# Side-chain edits to a minibinder against HlyU

The site on the transcriptional activator HlyU from Polymorphum gilvum poses a mixed chemical problem. Along one strand, glutamates alternate with small uncharged residues, while the neighbouring helix presents acidic, hydrophobic and basic side chains close together. A binder has to cover this surface while compensating for the water it displaces from the charged groups. All structures and binding effects described here are computer predictions, not measurements.

Target sequence: MGKIFGSLFKGDTKGDREPETVEVEYNGYRIVAAPRQANGQWQVAGRIVLETEGTLRQHEFVRADHLSSREDAADFTVRKAKLMIDQQGERIFG

Starting minibinder, 65 residues: GRVYMYFKLRFIGENLAVIYVDIYDEERGRVLRYRLRVRAPREEILRRYLRTIRRAIRLYRELYQ

Structure prediction before any mutation:
């Protein structure tokens, strides 16, 4: 059976409420796109996650970019996260 | 390395479905995961399913070309 159980059995989650996500593994980082709906558009937003030796670090980011499609905003989010990783590496975690 | 795709369309209501697209890289494991819930007429759901597959391939190429 596919991966439909997430945090499952938590009392809500029917198939129709499954999270809408785009997740990418890039150079050891995990990028999670989470566009935010605002005024009929989708704001570019997401997080970059790195797990090293049991320690989880993450960086949330929100950009001013808005797109009319959630999918376009998610893809844009991944592209921006890739640039951040390429330019900063682990320094994104501060 | 070799690249594999997994894609599935699961209807959870008459006009509601979940689209799954995963891309696996033999050396890296799962490198991309799309999970989209779509509410639309069935014909539109099918079009978005195909579009999501194409989007995943394009994004993978941009990241790892």
């Amino acid at each position: 059976m596919g991966k439909i159980f997430g945090s499952l059995f938590k009392g809500d989650t029917k198939g129709d409420r499954e999270p809408e996500t785009v997740e990418v593994e890039y150079n050891g980082y995990r990028i999670v796109a989470a566009p935010r709906q605002a005024n009929g558009q989708w704001q570019v937003a997401g997080r970059i996650v790195l797990e090293t030796e049991g320690t989880l670090r993450q960086h949330e980011f929100v950009r001013a970019d808005h797109l009319s499609s959630r999918e376009d905003a998610a893809d844009f989010t991944v592209r921006k996260a890739k640039l951040m990783i390429d330019q900063q590496g682990e320094r994104i975690f501060g | 390395g070799r690249v594999y795709m997994y894609f599935k369309l699961r209807f959870i209501g008459e006009n509601l479905a979940v689209i799954y697209v995963d891309i696996y890289d033999e050396e890296r494991g799962r490198v991309l995961r799309y999970r989209l819930r779509v509410r639309a007429p069935r014909e539109e759901i099918l079009r978005r399913y195909l579009r999501t597959i194409r989007r995943a391939i394009r994004l993978y190429r941009e990241l790892y070309q």

The starting design meets the target with its third strand and its helix. Each candidate is made from the template, meaning the best design so far, and is compared with it. Edits carry forward only when a candidate becomes the template.

1. R37L edits the binder's third strand, where R37 hydrogen-bonds to the backbone of target D16, rests against target E20 and bonds to it through its own backbone. Computed binding goes down. The model cannot place this candidate reliably, but leucine has no side-chain hydrogen-bond donor and probably suits these acidic surroundings less well.

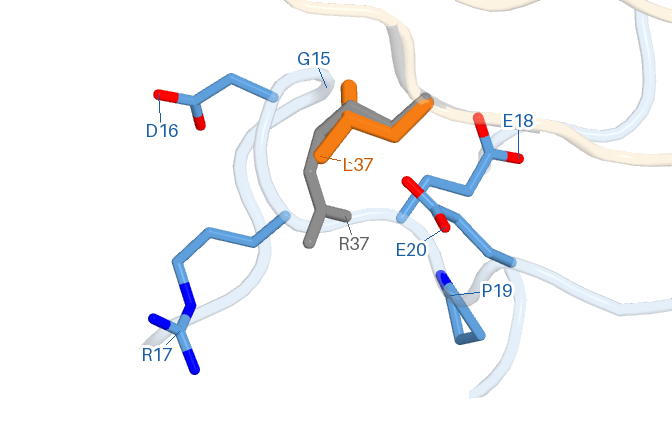
R37L laid onto the template's pose near target D16, P19 and E20, with the old side chain gray, the new one orange and target residues blue. In every panel, a dashed line is a polar contact in that particular model; the text counts only contacts that most of the models share.

2. R37Y puts an aromatic ring in place of the same arginine, the partner of target D16 and E20. The predicted effect is negative. The binder shifts, and its Y37 lies against target E18 instead. Together with the leucine result, this suggests that the acidic stretch prefers a flexible, positively charged side chain.

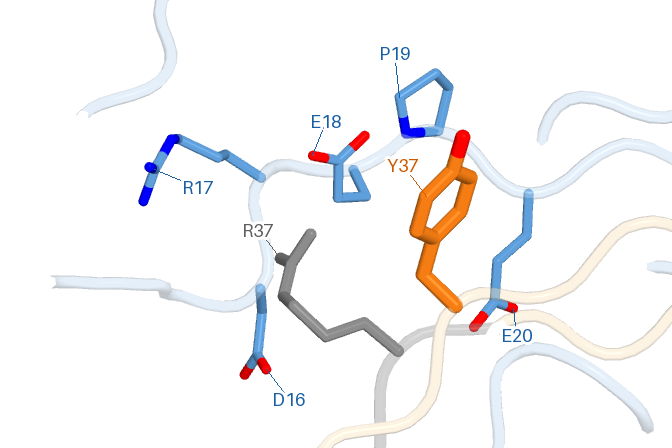
R37Y beside target residues D16 through E20.

3. R33M/R37V replaces R37 along with binder R33, which pairs with the backbone of target E23 and forms a salt bridge to its side chain. The combination is expected to reduce affinity. No dependable pose emerges. Loss of positive charge opposite the glutamates is a plausible cause, although the effects of the edits cannot be separated.

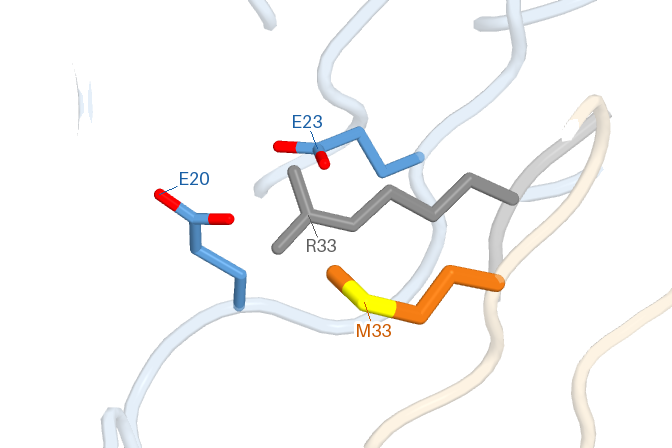
The R33M edit of R33M/R37V, with target E20 and E23.

4. L32V shortens a third-strand side chain that sits against target V24. Computed binding goes up, and this candidate becomes the template. V32 only grazes target E23 and V24, but binder Y24, E26 and V31 now reach target F5, M1 and I4, respectively. Valine's β-branched shape favors strands, so the gain may come from a steadier strand or from these added contacts with the target's N-terminus.

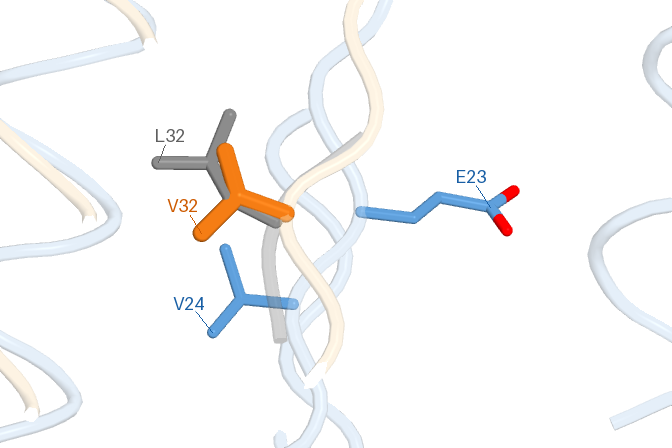
L32V next to target E23 and V24.

5. R28E reverses the charge of a binder loop residue that has no persistent contact with the target. The predicted effect is strongly negative. The pose becomes uncertain, and direct contacts do not explain the loss. Longer-range repulsion from the acidic site, or a disturbed binder loop, could be responsible.

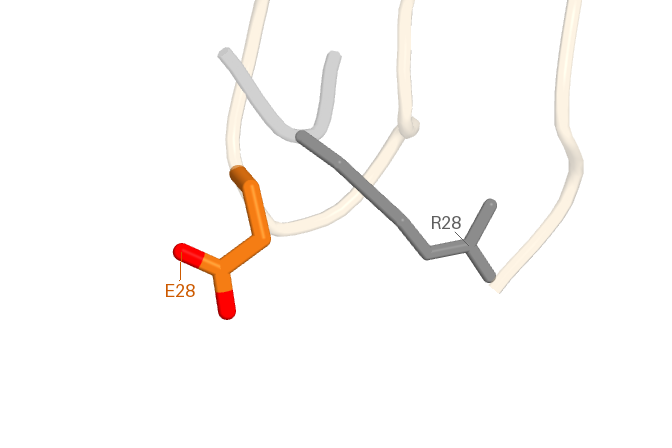
R28E in a binder loop, with no target residue close enough to draw.

6. E62P edits the binder helix, where E62 lies against target R79 and forms a salt bridge with it. Computed binding goes down sharply, and the complex cannot be modelled with confidence. Proline removes the charge and also lacks the backbone NH needed for helical hydrogen bonding, so both the ion pair and the helix may suffer.

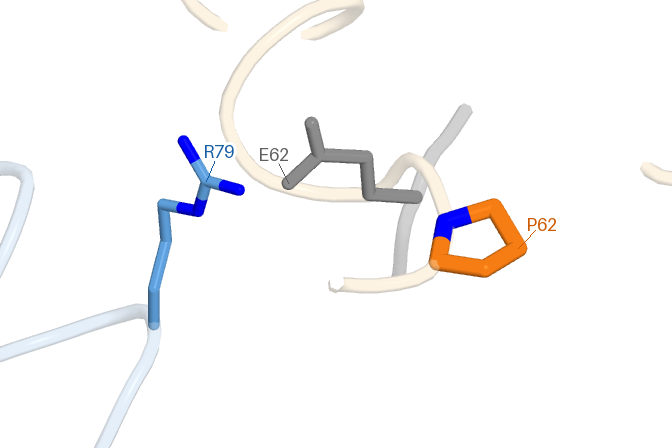
E62P with target R79.

7. L36V trims a third-strand leucine that touches target E20 and E71. The edit is expected to reduce affinity. The binder moves, leaving V36 in marginal contact with target E20 and T21. Binder R51 gains a salt bridge to target E71, and binder R55 a hydrogen bond to that residue's backbone, but the contacts with target M1, I4 and F5 disappear. These losses apparently outweigh the gains.

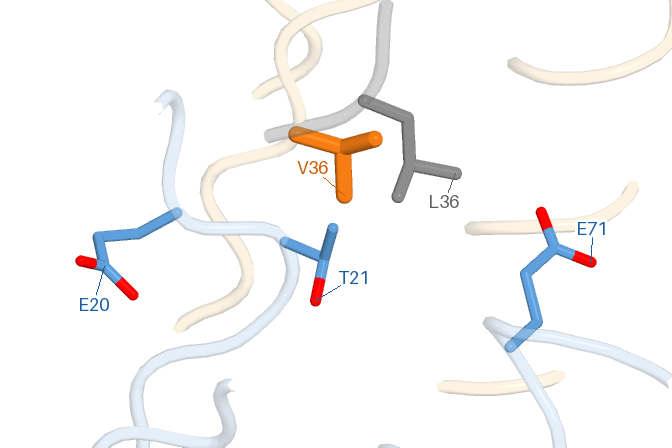
L36V among target E20, T21 and E71.

8. R33E reverses the charge of an arginine that, in this template, touches target I4 and L8, hydrogen-bonds to target S7, and holds target E23 by backbone pairing and a salt bridge. The predicted effect is large and negative. No reliable placement is found. A carboxylate facing target E23 would turn attraction into repulsion, which likely destabilizes the paired strands.

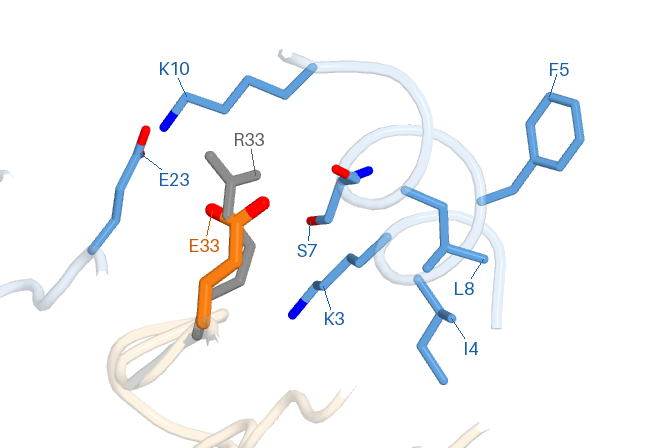
R33E with nearby target residues including I4, S7, L8 and E23.

9. V31S places a small polar residue where binder V31 pairs with the backbone of target E25 and touches target M1, I4 and E25. Computed binding goes up markedly, making L32V/V31S the template. S31 keeps the pairing and adds hydrogen bonds to the backbone and side chain of target E25. Binder E26 leaves target M1, and binder R37 loses its backbone bond to target E20. A hydroxyl able to bond with the glutamate, which valine's side chain cannot do, probably more than repays these losses.

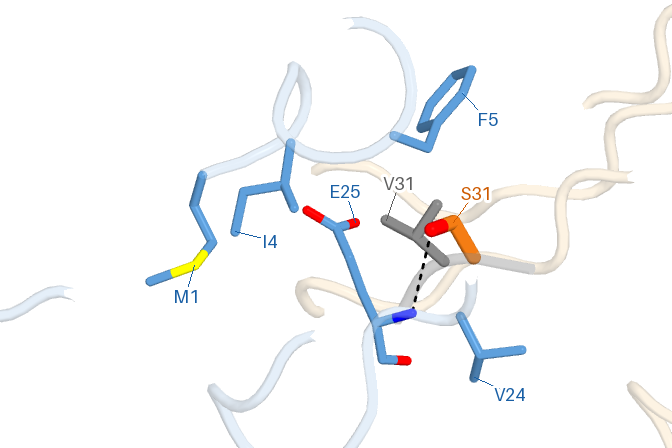
V31S with target M1, I4, F5, V24 and E25.

10. F7H changes a residue in the binder's first strand that makes no lasting target contact. Computed binding is essentially unchanged, and the template stays. H7 does not engage the target either, consistent with a position outside the interface that tolerates this exchange of rings.

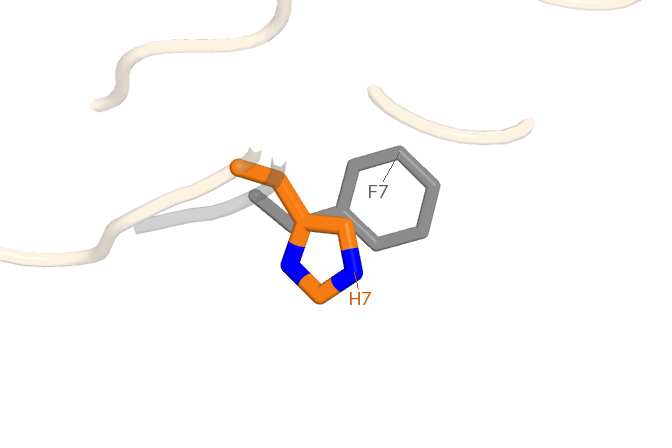
F7H, with no target residue near enough to be shown.

11. L36V is now made in the template carrying S31, where L36 rests on target E71. The predicted effect is negative. V36 contacts target E20 instead, suggesting that the shorter side chain gives up useful reach to the target helix.

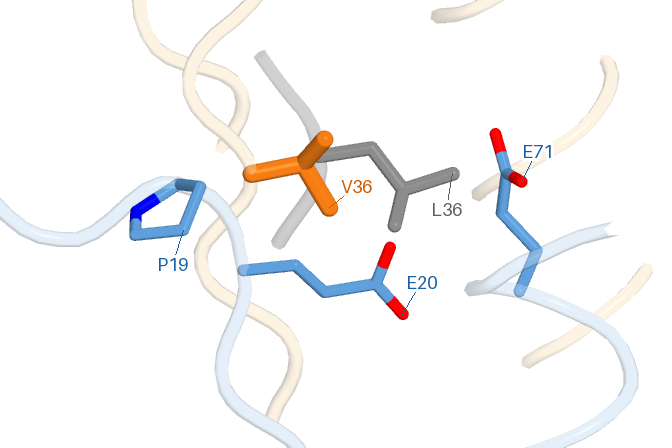
L36V with target P19, E20 and E71.

12. Y64K replaces a tyrosine near the end of the binder helix that lies against target Y26 and hydrogen-bonds to the backbone of target E25. This is expected to reduce affinity greatly. K64 finds no stable partner, binder L63 moves from target V78 to Y26, and binder S31 loses its added hydrogen bonds to target E25. The ring may brace this end of the interface in a way that flexible lysine cannot.

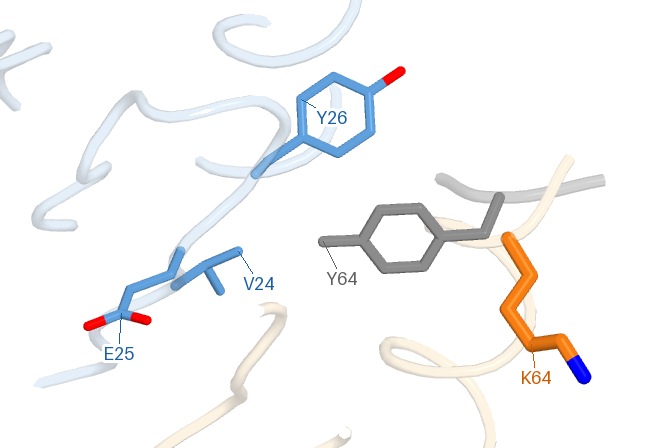
Y64K near target V24, E25 and Y26.

13. R55N edits a binder helix arginine that leans on target E71 and forms salt bridges with target D72 and D75. Computed binding goes down steeply. N55 makes no sustained target contact, and binder L36 loses its contact with target E71. Asparagine is neutral and probably too short to engage this acidic cluster.

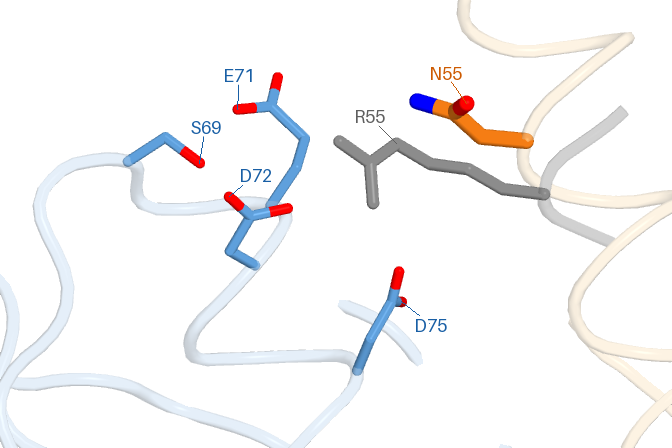
R55N opposite target S69, E71, D72 and D75.

14. S31R puts a long cation in place of the serine that hydrogen-bonds to target E25. The edit is expected to reduce affinity. In a shifted pose, R31 still pairs with and touches target E25 but lacks serine's extra hydrogen bonds, while binder R37 regains its backbone bond to target E20. With valine and arginine both behind serine, a short, well-placed donor seems more useful here than bulk or opposite charge.

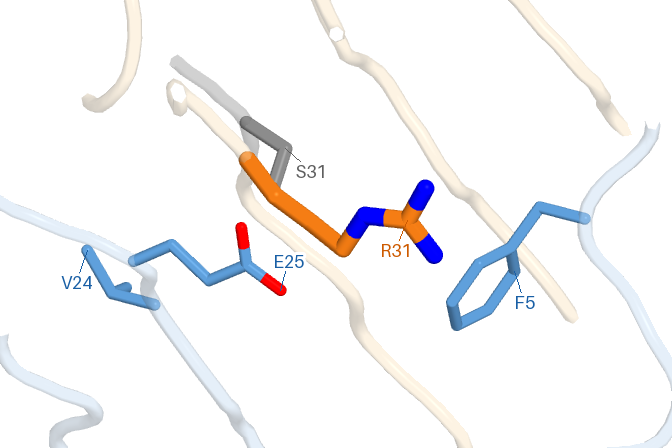
S31R with target F5, V24 and E25.

15. E26L/L63V changes binder E26, a loop residue with no regular target partner, and binder L63, which nestles against target V24, V78 and K82. Computed binding goes down. L26 remains unengaged, while V63 touches target Y26 and K82 but neither valine. Poorer hydrophobic packing is a reasonable explanation, though the loop edit may also contribute.

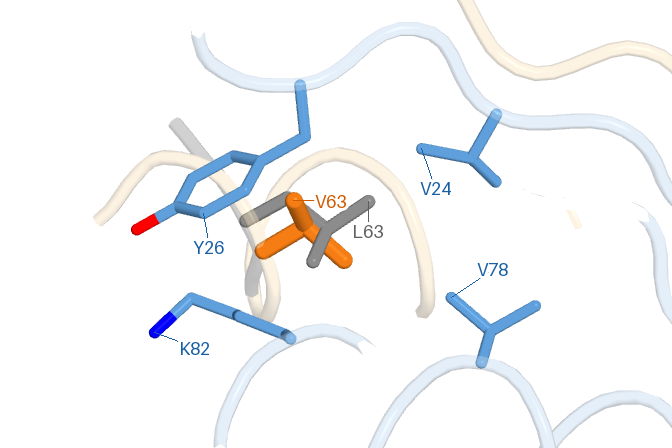
The L63V edit of E26L/L63V, with target V24, Y26, V78 and K82.

16. R55Q substitutes glutamine for the arginine that engages target E71, D72 and D75. A strongly negative effect is predicted. Q55 merely brushes target E71 and D75, and binder Y34 loses its hydrogen bond to target D75. Since both neutral amides fare poorly, the position likely needs arginine's charge, its reach, or both.

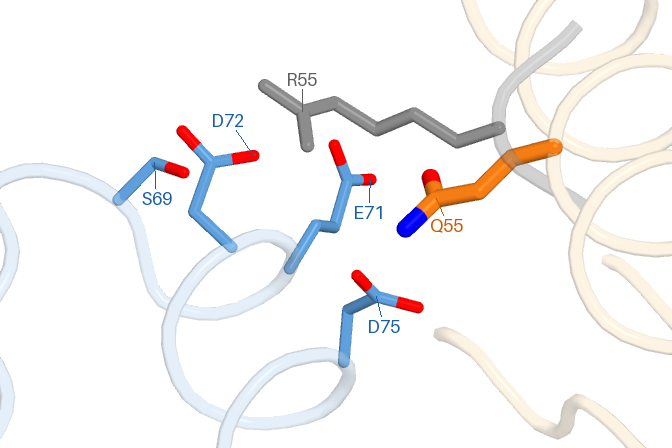
R55Q facing target S69, E71, D72 and D75.

17. R30I/L36V edits the third strand at R30, which only skims target E25, and L36, which rests on target E71. The pair is expected to enhance affinity and is carried into the template. I30 lightly touches target E25 and Y26, and V36 lies against target E20. As the pose shifts, binder R37 pairs with the backbone of target P19, and binder R51 and R55 gain salt bridges to target E71 and E20, respectively. In exchange, binder R55 loses its salt bridge to target D72, L63 its contact with target V78, and Y64 its hydrogen bond to target E25. L36V alone lowers computed binding on the same template (candidate 11), so R30I makes the difference when V36 is present, although it is untested alone. Its faint contacts do not explain the gain, which may arise from the altered pose.

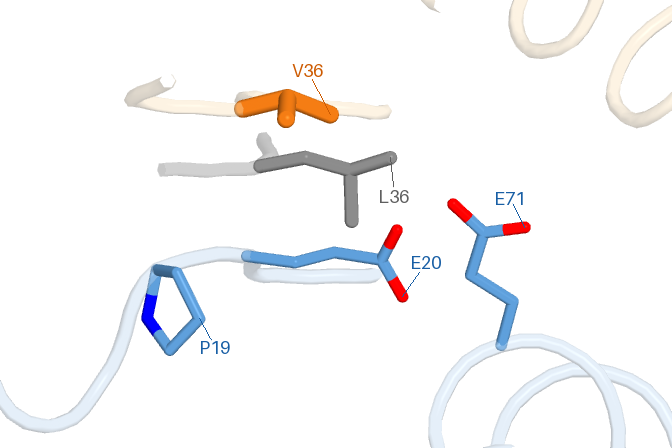
The L36V edit of R30I/L36V, with target P19, E20 and E71.

The best design overall is candidate 17, which carries R30I/V31S/L32V/L36V. Its computed binding is far above that of the starting design, and its interface is modelled with confidence.

Final sequence: GRVYMYFKLRFIGENLAVIYVDIYDEERGISVRYRVRVRAPREEILRRYLRTIRRAIRLYRELYQ

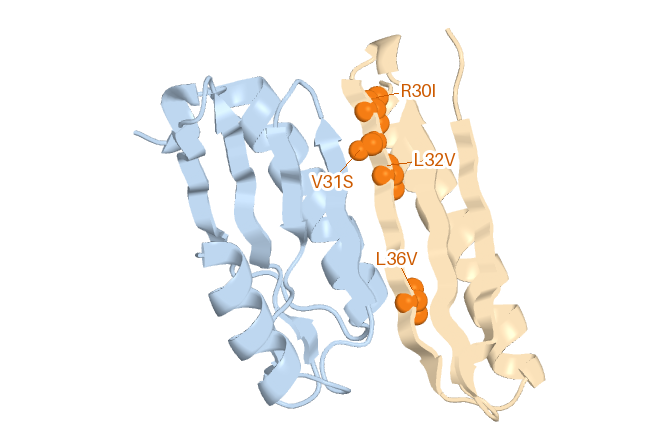
The final complex, with the target pale blue, the binder pale orange and the side chains that differ from the start as orange spheres.

For this target, the predictions favor a binder strand paired with the target backbone, with binder positions 31, 33, 35 and 37 opposite target E25, E23, T21 and P19. Along that strand they prefer a small hydroxyl at 31, valine at 32 against target V24, and arginine at 33 and 37. Binder Y34, never edited, covers target V22 and hydrogen-bonds to target D75. Valine at 36 is favored only together with isoleucine at 30, and leucine is otherwise preferred.

On the binder helix, the predictions favor matched charges: arginine at 55, accompanied by R48 and R51, facing the acidic cluster of target E71, D72 and D75, and glutamate at 62 facing target R79. Binder L59 and L63 supply hydrophobic contact with target V78 and V24. Tyrosine is strongly preferred to lysine at 64, although it is not among the main contacts of the final pose. The changes to avoid, as modelled, are swapping arginine for glutamate at binder position 33 or even loop position 28, neutralizing 37 or 55, placing a long side chain at 31, and putting proline into the helix at 62.